# Fitting a nanobody to the helical face of an Hpt domain

The target is an Hpt domain-containing protein from Cryobacterium, and the sequence here may cover just one domain of it. The site lies almost entirely on helices, where hydrophobic side chains sit among small polar residues and charged ones, many of them arginines.

Target sequence: MTREEGAHLEQAALRDLDEQLGGDSVPQQRFVGDFVALWGVRTERLERALDHAHLHDADVVLLSIRSTSRMLGAVRLEAEAALMHRAVLRGDVSVARAHLPRLCSLGTEACRDLKAHFSL

The binder is a nanobody that meets this surface with its three variable loops, CDR1, CDR2 and CDR3, and with part of its framework.

Starting nanobody sequence: QVQLVESGGGSAQPGGSLRLSCAVSGSIANLEAMGWFRQAPGKQRELVARIFKAPETINYADSVKGRFTISRDNGWNTVYLQSNSLKPEDSAVYYCNVGKLNAILFEIPTYWGQGTQVTVSS

Predicted complex (target, then binder):
Amino acid sequence: MTREEGAHLEQAALRDLDEQLGGDSVPQQRFVGDFVALWGVRTERLERALDHAHLHDADVVLLSIRSTSRMLGAVRLEAEAALMHRAVLRGDVSVARAHLPRLCSLGTEACRDLKAHFSL
Amino acid sequence: QVQLVESGGGSAQPGGSLRLSCAVSGSIANLEAMGWFRQAPGKQRELVARIFKAPETINYADSVKGRFTISRDNGWNTVYLQSNSLKPEDSAVYYCNVGKLNAILFEIPTYWGQGTQVTVSS
């Protein structure tokens, strides 16, 4: 069953990202490339932080995911990360962990969409 | 780098109020979040309130909703915590916290102030 649950890149956000990075396409492609290249490492850090209840580490990773997802227009990924982030901030590890499968799925889809959009 | 200077802590009676301030020095470029955490003796540090910059969104800990209000100046150089209806369980060291995007490391490191003590009489 495939549906339109992916991150769906908001094109206005991608245009705004180019302006935020100084209007040079090289910084934008690097930003996108780093997001894609580091996604796996970032999710591994998040999972380890939750497994060990290292909530400060989880906070840092989720803040990073939320901010970079927002800048790339990955609105569904940012929304899921925000739900997970609120659970982490109130100390609810089990609720936070329940969001991890969907977060990972949306992130993988965002990476796929970014690769297609930027021909990576 | 950023430097964070908290002020406004002190002693209060139950039901009283305190206003905490945190001055953020240095560039606010790439600022993503500002807020307050607290730590009581023998407990883990916990969120009190946080403002995310874009879109501007505020999170409160359930324990302070309706009593505390976080705010900022127009320039994002100062974050405030108006702490009303104080209870003895609000006694803690309150820490200012700021997150800024580091595009080289591709992460949002956070920075902490040194803390300001809030003591509410029992």

Each trial makes one substitution in the working design, meaning the best design so far. Residues are numbered sequentially along each chain, without an antibody numbering scheme. All structures and outcomes here are computed predictions, and none has been checked by experiment.

## Where the three loops meet the helices

In the nanobody's CDR3, Leu101 rests against the target's Met71. What happens when Leu101Val shortens it? Predicted affinity is far lower, and the starting design stays. The variant cannot be placed on the target with confidence, so there are no new contacts to interpret. Valine is still hydrophobic, but it may be too short to reach the target from here.

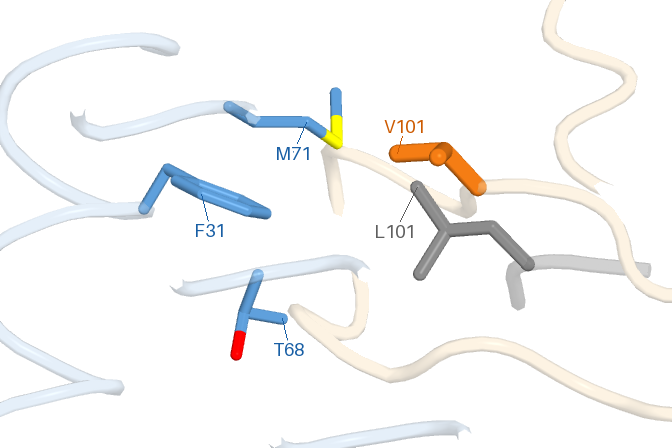
Leu101Val near the target's Phe31, Thr68 and Met71, with the old side chain in gray, the new one in orange and target residues in blue. In every panel, a dashed line is a polar contact in that particular model; a bond that most other predictions lack is treated as absent in the text.

Glu32 in CDR1 forms a salt bridge with the target's Arg70 and lies against its Ser67, making a hydrogen bond there. How does Glu32Pro fare? It is expected to be a much weaker binder and is dropped. No reliable binding arrangement emerges. Proline cannot pair with arginine, and its ring restricts the backbone, so either the missing charge or an altered loop shape could be responsible.

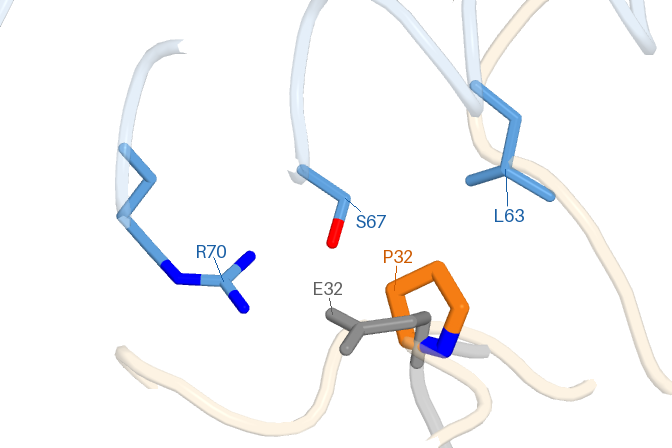
Glu32Pro, laid onto the earlier design's pose, with the target's Leu63, Ser67 and Arg70.

Phe52 in CDR2 sits against the target's Leu63, Arg66 and His85. What does Phe52Asn do? Predicted affinity falls sharply, leaving the working design unchanged. The variant's position on the target is uncertain, but a small polar amide probably cannot cover the surface that the broad aromatic ring does.

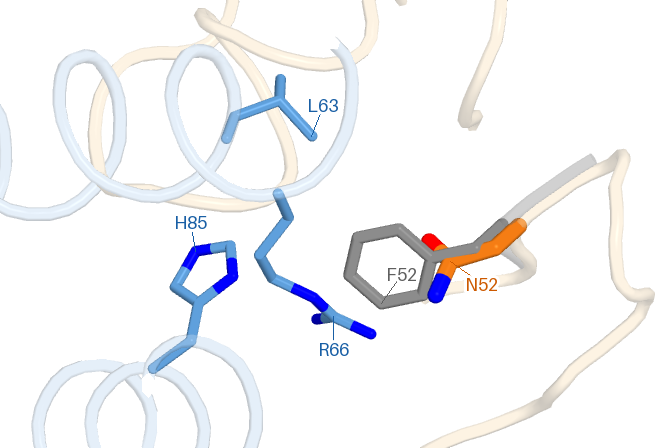
Phe52Asn, superimposed on the earlier design's pose, with the target's Leu63, Arg66 and His85.

Phe106 in CDR3 nestles among the target's Phe31, Asp34, Phe35, Leu38, Arg42 and Thr68, and its backbone hydrogen bonds to that arginine. What comes of Phe106Asp? The variant is expected to be a far weaker binder and is set aside. It has no dependable modelled complex. The likely problem is putting a negative charge into a largely oily pocket, close to the target's own Asp34.

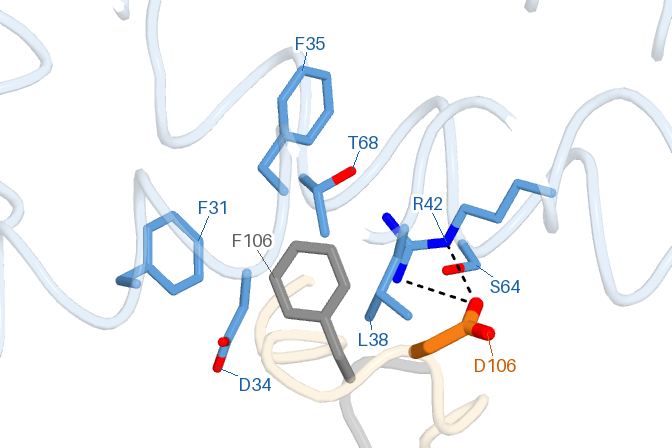
Phe106Asp among target residues including Phe31, Asp34, Phe35, Leu38 and Arg42.

## Alanines in CDR3 and CDR2

Ala103 in CDR3 has no consistent contact with the target. Does Ala103Leu make a difference? Predicted affinity is higher, and the substitution joins the working design. Leucine reaches the target's Phe31, which the nanobody's Phe106 also touches. The longer side chain probably helps by burying more of this hydrophobic patch.

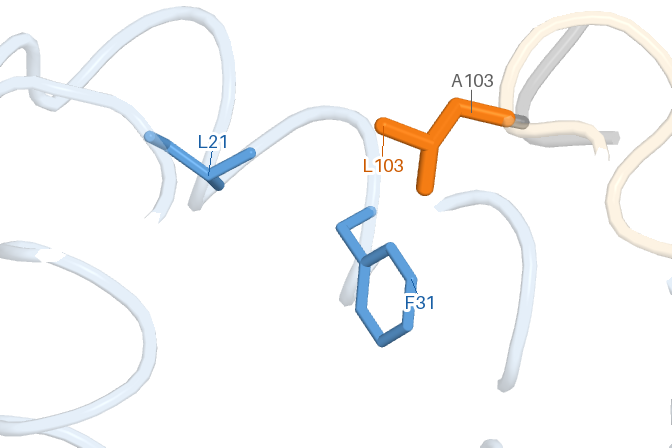
Ala103Leu with the target's Leu21 and Phe31.

Ala54 in CDR2 hydrogen bonds through its backbone to the target's Arg70. What follows from Ala54Val? This variant is expected to be a stronger binder, so Val54 is carried forward alongside Leu103. The hydrogen bond remains, and valine now also leans against Arg70. Arginine has a nonpolar stretch below its charged tip, which may explain why a small hydrophobic neighbour suits it.

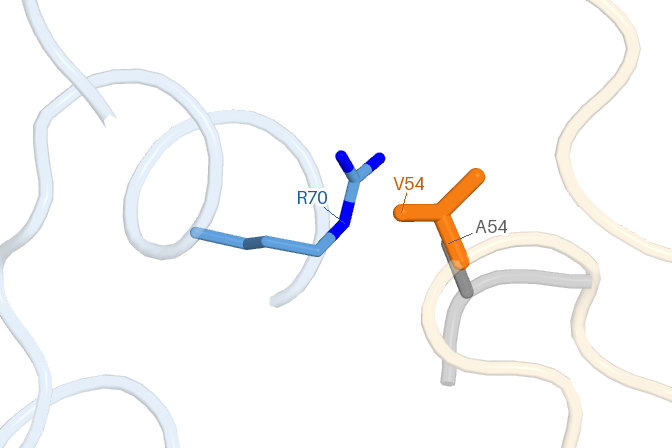
Ala54Val beside the target's Arg70.

## Along the CDR3 loop

The nanobody's Pro109 only grazes the target's Val60. How does the design respond to Pro109Gln? Predicted affinity is much higher, and Gln109 enters the working design. Glutamine itself makes no lasting target contact. Elsewhere, the nanobody's Phe106 gains the target's Met71 and Leu72 while leaving Leu38, its Leu101 parts from Met71, and its Glu32 loses the hydrogen bond to Ser67. Removing proline may let the loop settle differently, though these mixed changes do not clearly explain so large a gain.

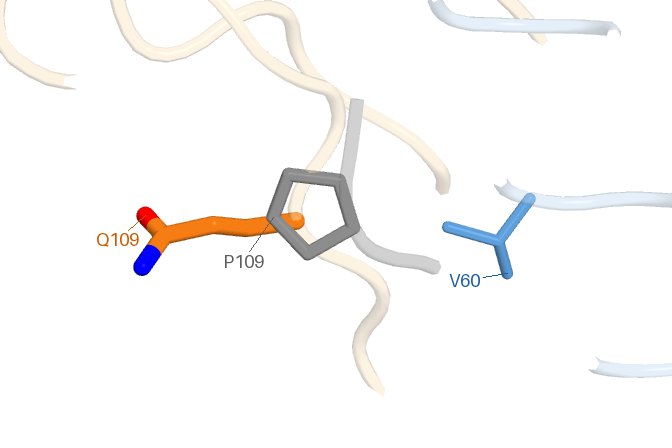
Pro109Gln with the target's Val60.

Gly99 in CDR3 has no side chain and no regular partner on the target. What does the methyl group of Gly99Ala change? Predicted affinity stays about level, and the working design keeps glycine. Alanine just brushes the target's Leu63, apparently too lightly to matter.

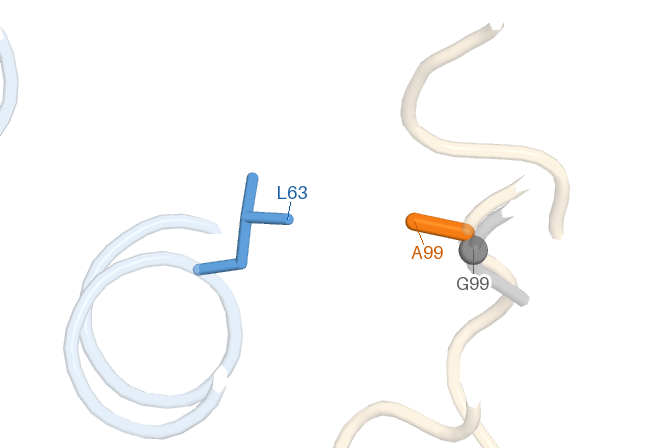
Gly99Ala with the target's Leu63.

The nanobody's Glu107 makes a salt bridge with the target's Arg45. What if Glu107Asp puts the same charge on a shorter arm? Predicted affinity is about the same, so glutamate stays. Aspartate pairs with both Arg42 and Arg45 of the target and hydrogen bonds to its Ser64. The nanobody's Arg50 and Thr110 pick up the target's Leu89 and Val60, respectively, while framework Trp112 loses the target's His56. Either acid seems to suit this basic spot, and extra polar contacts need not bring a net gain.

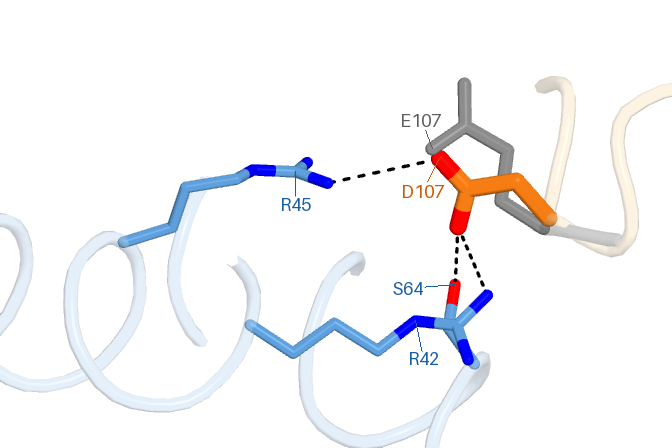
Glu107Asp with the target's Arg42, Arg45 and Ser64.

Leu105 in CDR3 makes only glancing contact with the target's Leu38. Does trimming it with Leu105Ala matter? The variant is expected to bind about as well, and it is not adopted. Alanine keeps a similarly faint contact, suggesting that the bulk of this side chain contributes little.

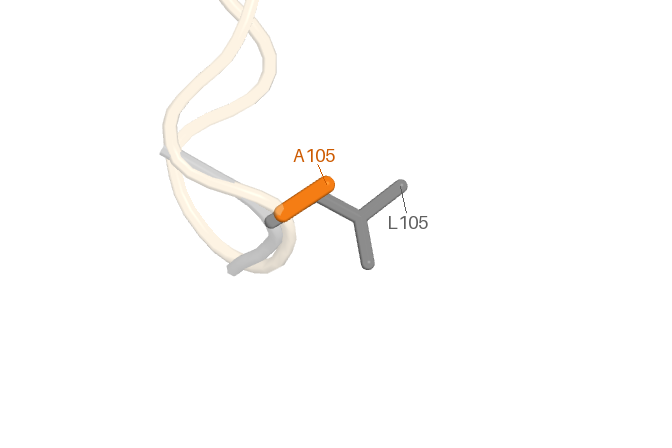
Leu105Ala, with no target residue near enough to be drawn.

## Facing the target's Asp59, Leu63 and Ser64

Arg50 in CDR2 forms a salt bridge with the target's Asp59. Where does Arg50Asn lead? Predicted affinity is lower, and arginine is retained. Asparagine gives up the salt bridge and merely skims the target's Leu89. The nanobody's Leu103 gains the target's Met71, but its Val54 loses the hydrogen bond to Arg70 and its Phe106 leaves Met71 and Leu72. The charge pair may therefore help position the wider interface.

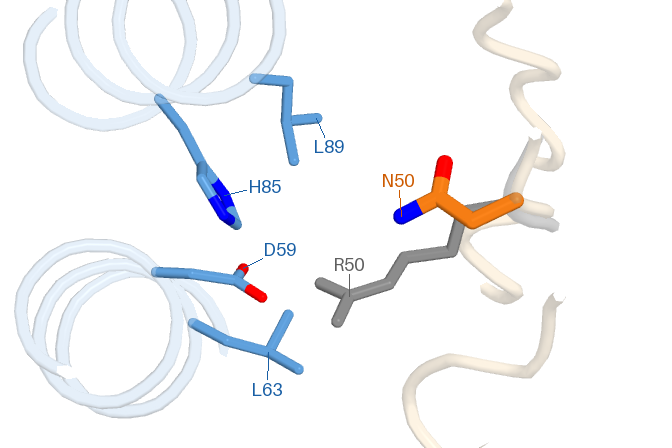
Arg50Asn with the target's Asp59, Leu63, His85 and Leu89.

Ile108 in CDR3 lies against the target's Leu63 and Ser64, with a backbone hydrogen bond to that serine. What is the effect of Ile108His? It is expected to be a much weaker binder, so isoleucine remains. Histidine keeps those contacts and adds a hydrogen bond to the target's Ser67. The nanobody's Leu103 also reaches the target's Leu21, its Ile104 backbone bonds to Arg30, and its Phe106 trades Met71 and Leu72 for Leu38. These contacts do not account for the drop, although burying a polar ring in place of isoleucine could be costly.

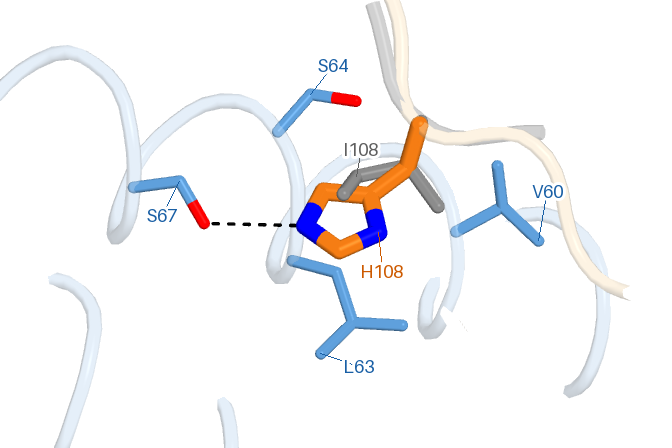
Ile108His with the target's Val60, Leu63, Ser64 and Ser67.

## Around the target's Phe31 and Thr68

In the working design, Phe106 touches the target's Phe31, Asp34, Phe35, Thr68, Met71 and Leu72. How does Phe106Ile compare? Predicted affinity is essentially unchanged, and phenylalanine is kept. Isoleucine holds on to the target's Phe31, Asp34 and Thr68, along with the backbone hydrogen bond to Arg42. Meanwhile the nanobody's Leu103 moves from the target's Phe31 to Leu21 and Met71. Set beside the aspartate trial, this suggests that hydrophobic character matters more here than an aromatic ring.

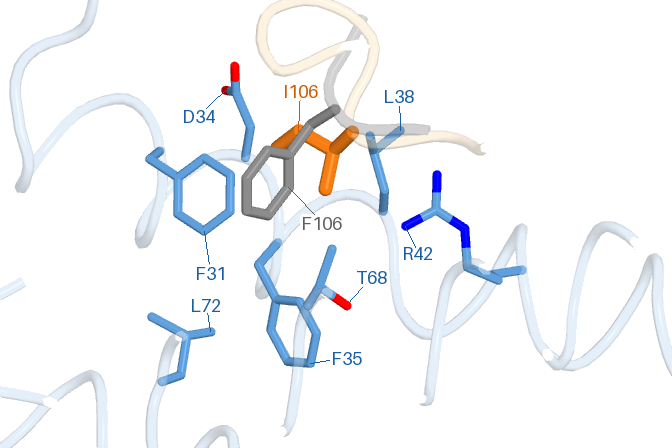
Phe106Ile among target residues including Phe31, Asp34, Phe35, Arg42 and Thr68.

The nanobody's Leu101 now rests on the target's Thr68. What happens with the larger side chain of Leu101Phe? The variant is expected to be a comparable binder, and leucine stays. The ring touches both Thr68 and Phe31 of the target. The nanobody's Glu32 regains its hydrogen bond to the target's Ser67, while its Phe106 exchanges Met71 and Leu72 for Leu38. There seems to be room for a ring, with gains and losses roughly cancelling.

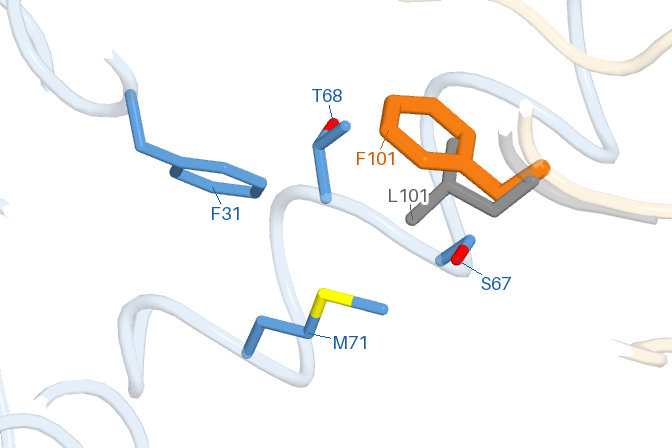
Leu101Phe with the target's Phe31, Ser67, Thr68 and Met71.

Starting again from leucine against the target's Thr68, what does Leu101Tyr do? Predicted affinity is far lower, and the substitution is discarded. Tyrosine touches the target's Phe31, Ser67 and Thr68. The shifts elsewhere match those with phenylalanine, except that the nanobody's Phe106 also lies against the target's Arg42. Such similar contacts leave the gap unexplained. Tyrosine differs from phenylalanine only by a hydroxyl, which may be shielded from water here without finding a good hydrogen bond partner.

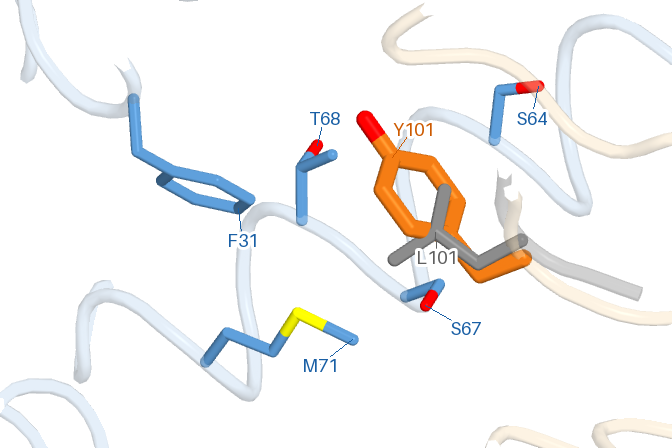
Leu101Tyr with the target's Phe31, Ser64, Ser67, Thr68 and Met71.

## CDR1 beside the target's Leu63

Ala33 in CDR1 is just within reach of the target's Leu63. How does Ala33Ile turn out? It is expected to be a weaker binder, so alanine stays. Isoleucine makes fuller contact with Leu63, and the nanobody's Glu32 recovers its hydrogen bond to the target's Ser67. Neither change explains the loss, but the bulky, branched side chain might crowd the nanobody's own loops.

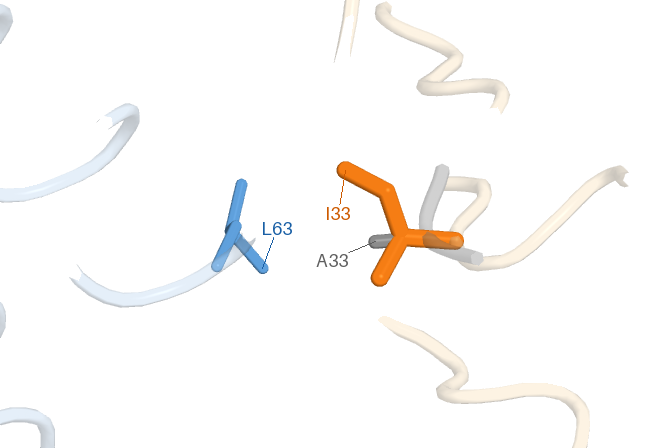
Ala33Ile with the target's Leu63.

## What this surface asks of a binder

The best design overall carries Ala54Val, Ala103Leu and Pro109Gln. It is expected to be a much stronger binder than the starting nanobody, and its interface is modelled with confidence.

Final nanobody sequence: QVQLVESGGGSAQPGGSLRLSCAVSGSIANLEAMGWFRQAPGKQRELVARIFKVPETINYADSVKGRFTISRDNGWNTVYLQSNSLKPEDSAVYYCNVGKLNLILFEIQTYWGQGTQVTVSS

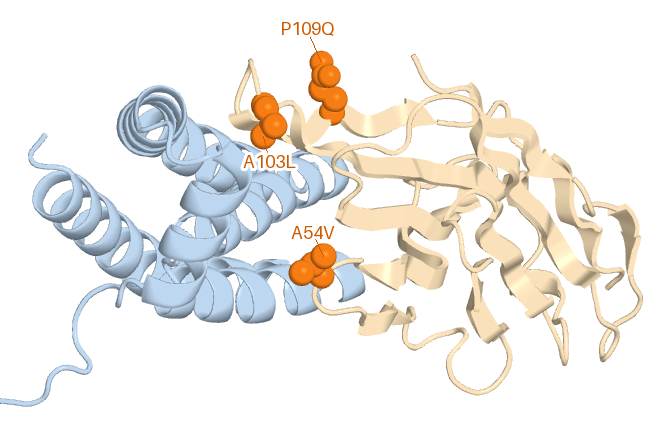
The whole final complex, with the target in pale blue, the nanobody in pale orange and side chains that differ from the start as orange spheres.

The predictions favor a hydrophobic CDR3 spread over the target's Phe31, Leu63 and Thr68. On the nanobody, that means leucine or phenylalanine at 101, leucine rather than alanine at 103, phenylalanine or isoleucine at 106, and isoleucine at 108. Glutamine is strongly preferred to proline at 109, perhaps through loop shape. In CDR2, they favor Phe52 against the target's Leu63 and His85, and Val54 against its Arg70.

They also favor complementary charges around these contacts: the nanobody's Glu32 opposite the target's Arg70, its Arg50 opposite Asp59, and either acid at its position 107 opposite Arg45. Alanine at nanobody position 99 or 105 makes little difference.

The predictions argue against polar or charged replacements at the nanobody's hydrophobic contacts, namely Asn52, Tyr101, Asp106 and His108. They also disfavor shortening Leu101 to valine, enlarging Ala33 to isoleucine, and giving up a salt bridge for Pro32 or Asn50. On this surface, side chains that suit their surroundings are a better guide to predicted affinity than added contacts alone.